Nanobody variants against a bacterial SnoaL-like domain-containing protein

Target, the SnoaL-like domain-containing protein: MALDPQAIERMSADYTEAWNSGDPAKVASFYAPDAGIVINKGDPHMGTAAMQAMVAGFYAAVPDLELTCDGVLVAGDHAVFQWTFTGHDTETKNPLRVSGWEEWDLGPDLKVKASRGWFDAEDYARQIAGE

Starting nanobody and first template, numbered sequentially along the chain: EVQLVESGGGLVQPGRSLTLSCAASGFTPDFARMGWYRQAPGKQRELVAAIGVFYPIYADSVKGRFTISRDNAKNSIYLQMNSLRPEDTALYYCAAFEYIGGEVKEYWGQGTQVTVSS

Predicted structure:
Amino acid sequence: MALDPQAIERMSADYTEAWNSGDPAKVASFYAPDAGIVINKGDPHMGTAAMQAMVAGFYAAVPDLELTCDGVLVAGDHAVFQWTFTGHDTETKNPLRVSGWEEWDLGPDLKVKASRGWFDAEDYARQIAGE
Amino acid sequence: EVQLVESGGGLVQPGRSLTLSCAASGFTPDFARMGWYRQAPGKQRELVAAIGVFYPIYADSVKGRFTISRDNAKNSIYLQMNSLRPEDTALYYCAAFEYIGGEVKEYWGQGTQVTVSS
């Protein structure tokens, strides 16, 4: 089923604003209740509670996290949300600038049914360390 | 009330191994930024290893010898310390960082002593 690309673009902007609100529940509300989330081809994280905990984990690690949407690519009910976040590591205080994407399977209600994220985790770790 | 309780410290000979455990209560640590820190007498506390949402971080001095892991079913993190050296002697602390109400809260255990000596 093909979804309206402009609706997906608006949803992506709202998703970005939700991340910047600092409220894990607002971010989680963009996901279907039983959505599966995979990051960097790791184990899937299932459901609303796992999503909220994951988002809260990012805020704990990067208290001044700011997300920017770099673009959205739409193919029917499938999309790629391209992002960059900035901030500072909570422990080392080193500056961070990390880019990546989330690949989405979307439902007719524009909820994310599945998300497959990717970013360079080794580069992230080097930035935390100031390298 | 949040509590972090370390265990597993002791006196060991150089080249041996120890496993430290940190049991958390009073919060759900599944994705919490948690880690191990150490402080030798007269020195500043330093990060040893941390585990966050996806990728562990290690101090250069312990890379390849120490491994941090998390067991969400037991609300615990672990530090496997292999090939121990006298310079690893320190009081080892578990720490956790939790995001609540728009703020990051820090929690610390009381520490467990590791002594590496002949």

Every binding outcome here was computed from a predicted structure of the interface, and nothing was measured.

1. The first mutant, R33N with I57M, ranked far below the template. The binder's R33, in CDR1, had formed salt bridges with target D89 and E91, while I57, in CDR2, lay against target I128. The mutant could not be placed reliably on the target. Losing a positive charge beside that acidic loop was a plausible cause, although the two edits were not separated.

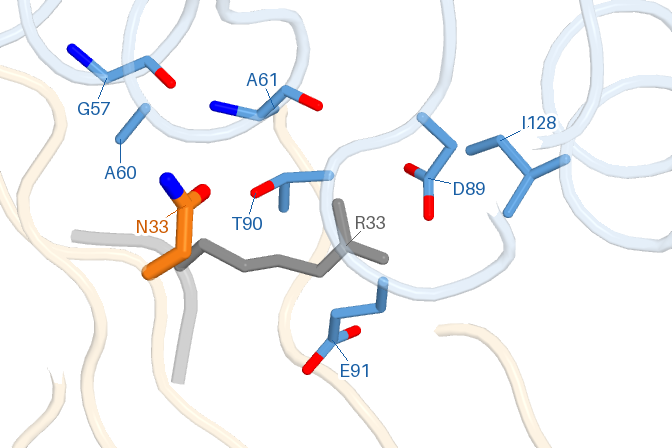
R33N, with the mutant overlaid on the template's pose, the old side chain in gray, the new one in orange, and target G57, A60, A61, D89, T90, E91 and I128 in blue. In every panel, a dashed line is a polar contact in that particular model; the description keeps to bonds found in a majority of the models.

2. F97Y, in CDR3, was predicted to stabilize the complex. Phenylalanine had rested against target E91, and tyrosine kept that contact while also reaching T90. The added hydroxyl probably suited this polar loop without sacrificing the ring's packing. This mutant became the template.

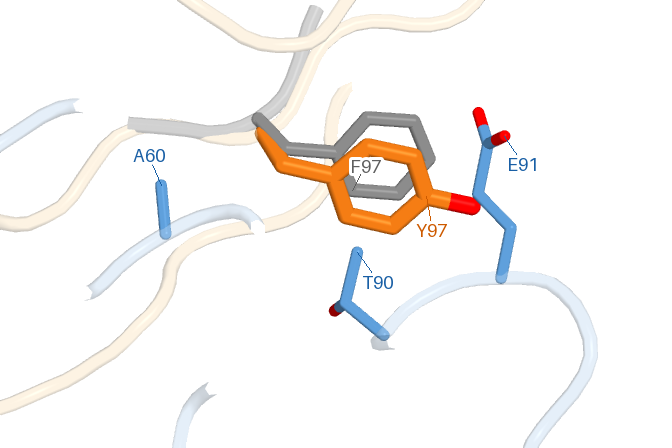
F97Y beside target A60, T90 and E91.

3. With Y99I, also in CDR3, computed binding went down sharply. The binder's Y99 had hydrogen-bonded to the backbone of target G22 and nestled among G22, P24, A56, Y59 and A60. No dependable pose emerged with isoleucine, which presumably could neither span that surface nor replace the hydrogen bond.

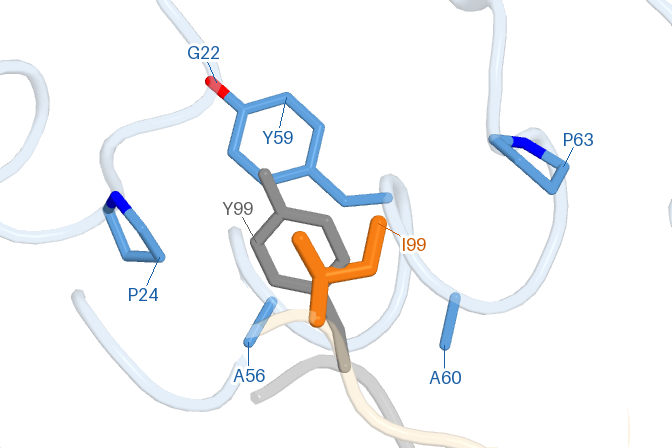
Y99I with target G22, P24, A56, Y59, A60 and P63.

4. The pairing of Y55L in CDR2 with Y97V underperformed in silico. Leucine kept the binder's contacts with target A121 and E122 but lost A125. Valine met target A60 in place of T90 and E91, and binder V104 lost its own contact with A60. Both smaller side chains seemed to lack the reach of the rings they replaced, and either could have been responsible.

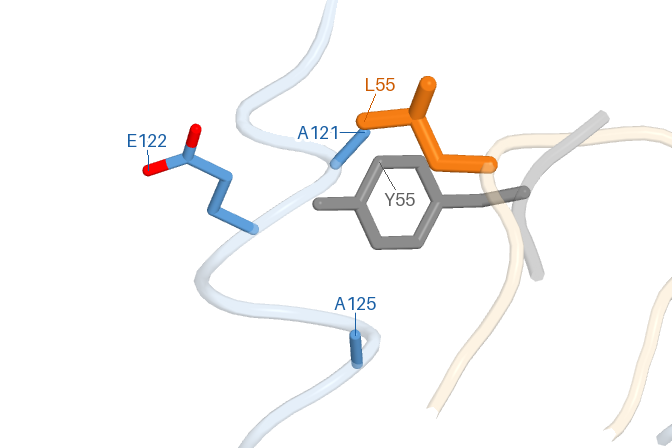
Y55L next to target A121, E122 and A125.

5. G35K in CDR1, together with Y97W, was strongly disfavored by the calculation. Lysine made a salt bridge to target E91 where glycine had no consistent contact, and tryptophan still touched T90 and E91. Binder D30 also gained target H45, but binder Y37, V53 and Y55 lost target E91, G57 and A121, respectively. The added bulk may have shifted the interface at a cost that a new salt bridge could not repay.

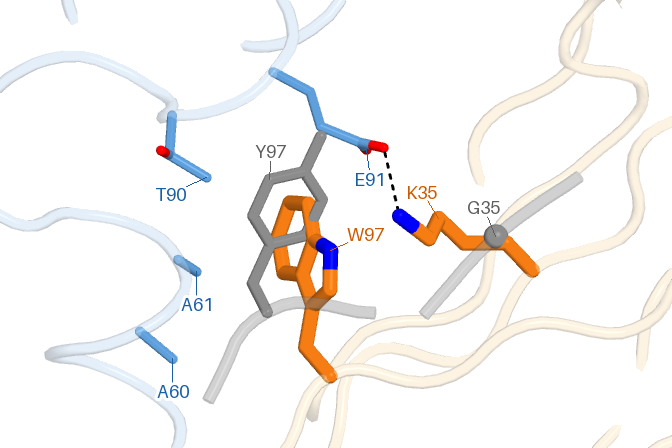
Y97W and G35K near target A60, A61, T90 and E91.

6. Y99L ranked much lower than the template. The model found no convincing arrangement for the complex. Like isoleucine, leucine offered neither a flat ring for the patch around target P24 and Y59 nor a hydroxyl for the G22 backbone, suggesting that hydrophobicity alone was insufficient here.

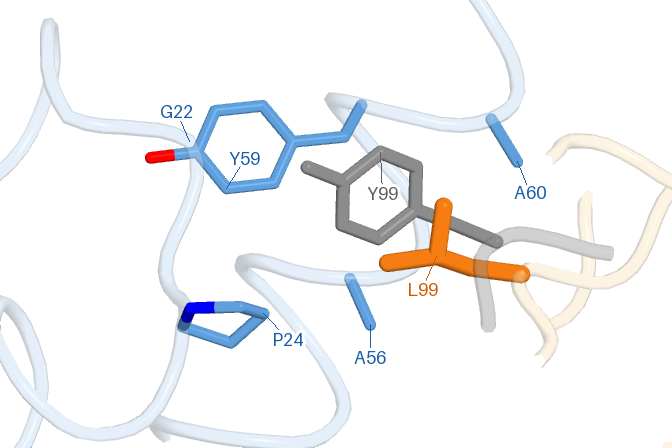
Y99L among target G22, P24, A56, Y59 and A60.

7. Combining R33L with Y97F was predicted to destabilize the complex severely. The nanobody adopted a different pose, with L33 against target V80, Q82 and W101, and F97 against target L73. Because Y97F merely restored the starting residue, the move could be traced to R33L. The salt bridges to target D89 and E91 had probably helped hold the original orientation.

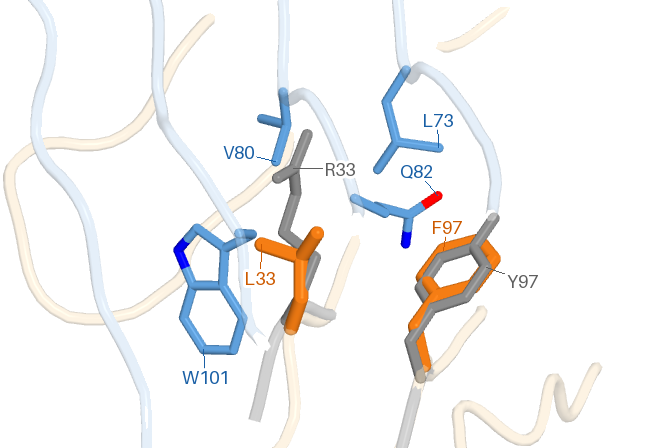
R33L and Y97F with target L73, V80, Q82 and W101, the earlier binder superimposed on the new pose.

8. Computed binding fell steeply with R33E. The edit reversed the charge of the binder residue facing target D89 and E91, and the mutant had no trustworthy pose. Repulsion between carboxylates may have compounded the loss of the salt bridges.

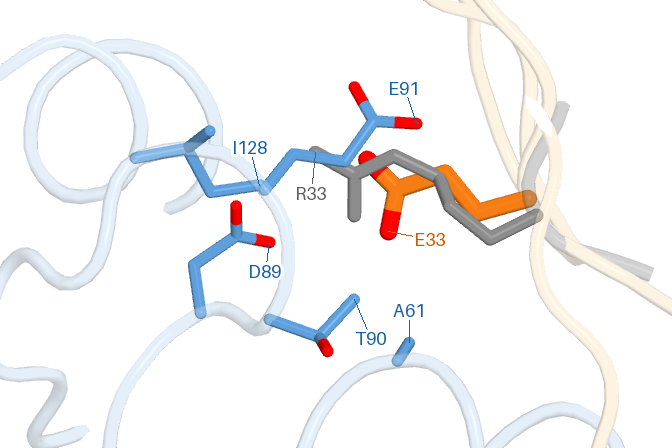
R33E with target A61, D89, T90, E91 and I128.

9. R33H underperformed the template by a wide margin in silico. Histidine only grazed target A61 and made no salt bridge to D89 or E91. Shorter than arginine and mostly uncharged at neutral pH, it apparently lacked the reach and charge this loop called for.

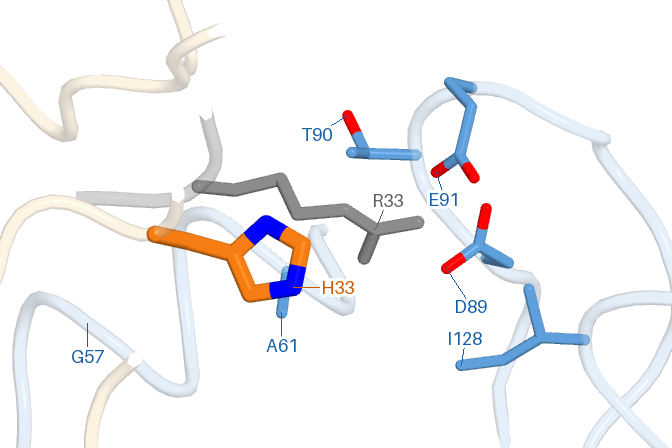
R33H alongside target G57, A61, D89, T90, E91 and I128.

10. The calculation heavily disfavored Y55F combined with Y99L. Binder Y55 had lain along target A121, E122 and A125, but the mutant's placement was too uncertain to show what phenylalanine did there. Y99L had already produced a similar outcome alone, so little could be learned about the hydroxyl of Y55.

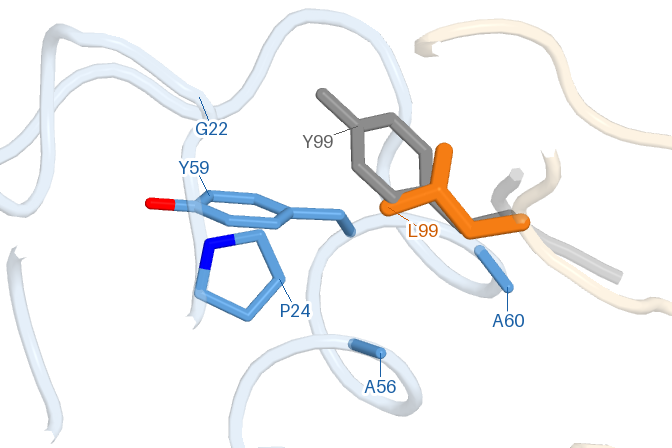
Y99L in the double mutant, with target G22, P24, A56, Y59 and A60.

11. A mutant carrying R33S and Y99F ranked far lower than the template. It gave no reliable pose, having lost both the charge that paired with target D89 and E91 and the hydroxyl that bonded to target G22. Other replacements of binder R33 had been very costly alone, so whether phenylalanine could serve at position 99 remained open.

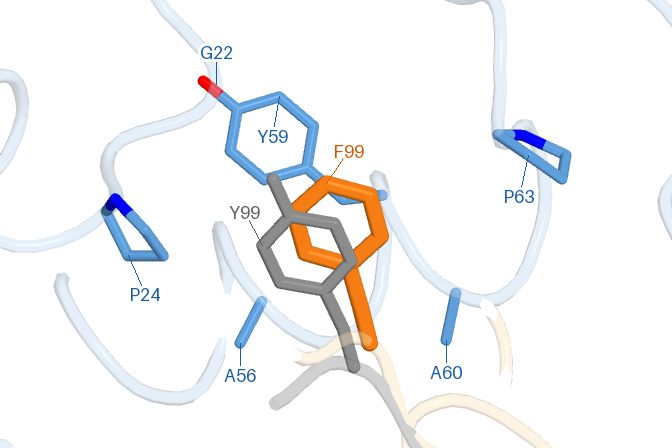
Y99F, with the mutant overlaid on the template's pose, near target G22, P24, A56, Y59, A60 and P63.

12. P29I in CDR1 and F54G in CDR2 together outperformed the template in silico. Neither residue at binder position 29 made a lasting target contact. F54 had leaned on target I39 and F58, whereas glycine just brushed F119, and binder R33 gained a contact with target A61. These contacts did not readily explain the improvement. Both edits may have freed their loops to settle differently, but neither could be credited alone. Both were carried into the new template.

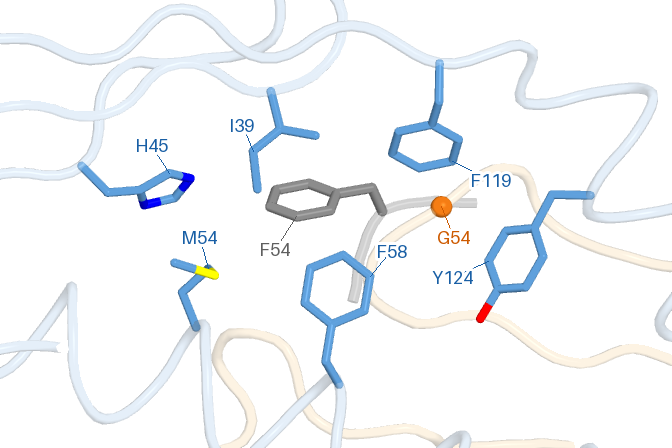
F54G amid target I39, H45, M54, F58, F119 and Y124.

13. F31Y, in CDR1, was predicted to destabilize the complex. Tyrosine preserved the ring's contacts with target H45, A53 and M54 and added a hydrogen bond to H45. One possible explanation was that stripping water from the hydroxyl in this partly nonpolar site cost more than the bond returned.

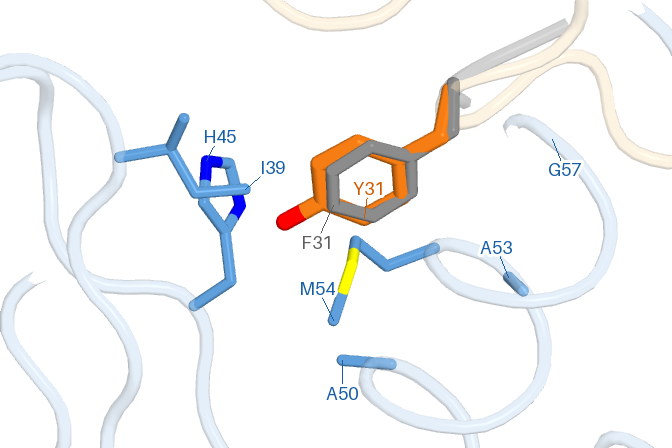
F31Y with target I39, H45, A50, A53, M54 and G57.

14. Computed binding went up with P56T, in CDR2. Threonine, like proline, scarcely met target A125, but the backbone of nearby binder G54 gained a hydrogen bond to target N40. The benefit was therefore likely indirect, with removal of the proline ring letting the loop adjust. The template now included T56.

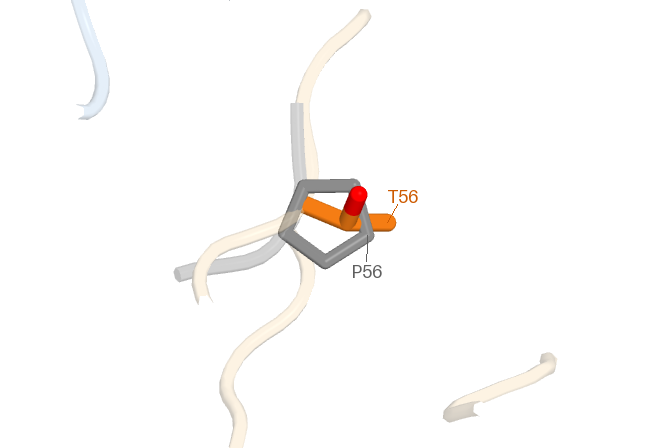
P56T, with no target residue near enough to be drawn.

15. Y97S was strongly disfavored by the calculation. In this template, binder Y97 sat against target T90, while serine made only a glancing contact with target A60. Serine retained a hydroxyl but was evidently too short to reach the same loop.

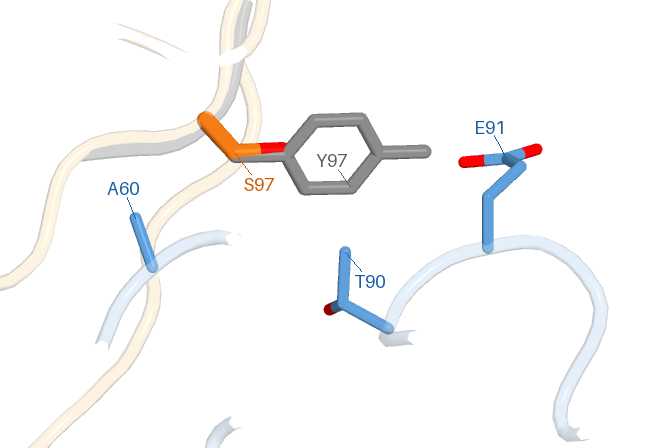
Y97S near target A60, T90 and E91.

16. Y97K ranked lower than the template. Lysine still reached target T90, though it formed no salt bridge with E91. Elsewhere, binder D30 gained a contact with target H45 and binder K63 a salt bridge with target E131, while the bond from binder G54 to target N40 disappeared. A long, flexible chain seemed only a partial substitute for the ring.

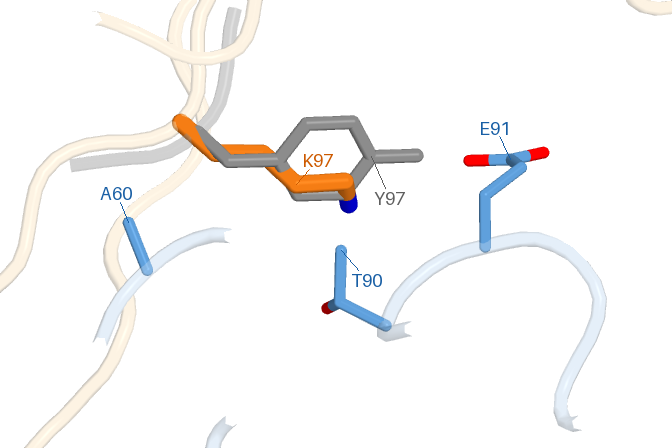
Y97K beside target A60, T90 and E91.

The best design overall was mutant 14, which carried P29I, F54G, P56T and F97Y. It ranked far above the starting nanobody, and its interface was predicted with confidence.

Its sequence: EVQLVESGGGLVQPGRSLTLSCAASGFTIDFARMGWYRQAPGKQRELVAAIGVGYTIYADSVKGRFTISRDNAKNSIYLQMNSLRPEDTALYYCAAYEYIGGEVKEYWGQGTQVTVSS

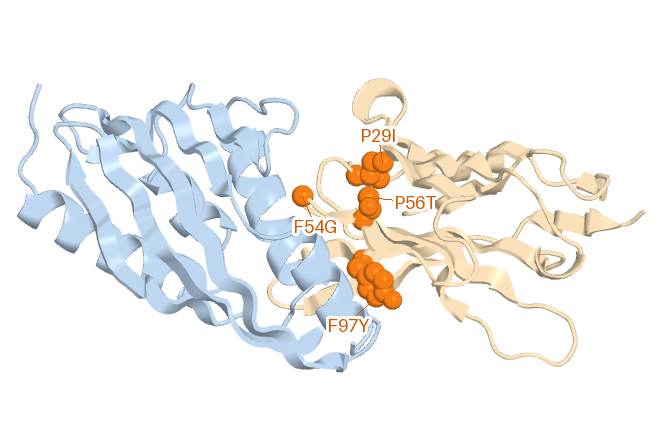
The whole final complex, with the target in pale blue, the binder in pale orange and the side chains that differ from the start as orange spheres.

Against this target, the predictions favored a long, positively charged arginine at binder position 33, facing the acidic loop of target D89 and E91. They also favored tyrosine at 99, with its ring against target P24, A56, Y59 and A60 and a hydrogen bond to the G22 backbone. At binder position 97, tyrosine against target T90 outranked phenylalanine, serine and lysine. At 31, phenylalanine was preferred to tyrosine beside target H45, A53 and M54.

In CDR2, the favored design placed nonpolar V53 against target I39, G57 and F58, and Y55 and I57 against target I128. Threonine outranked proline at 56, perhaps by helping the binder's G54 backbone reach target N40. The predictions argued against removing or reversing the charge at 33, putting aliphatic side chains at 99, shrinking 97, or enlarging 35 and 97 together. An extra hydrogen bond or salt bridge was not in itself enough to raise predicted binding.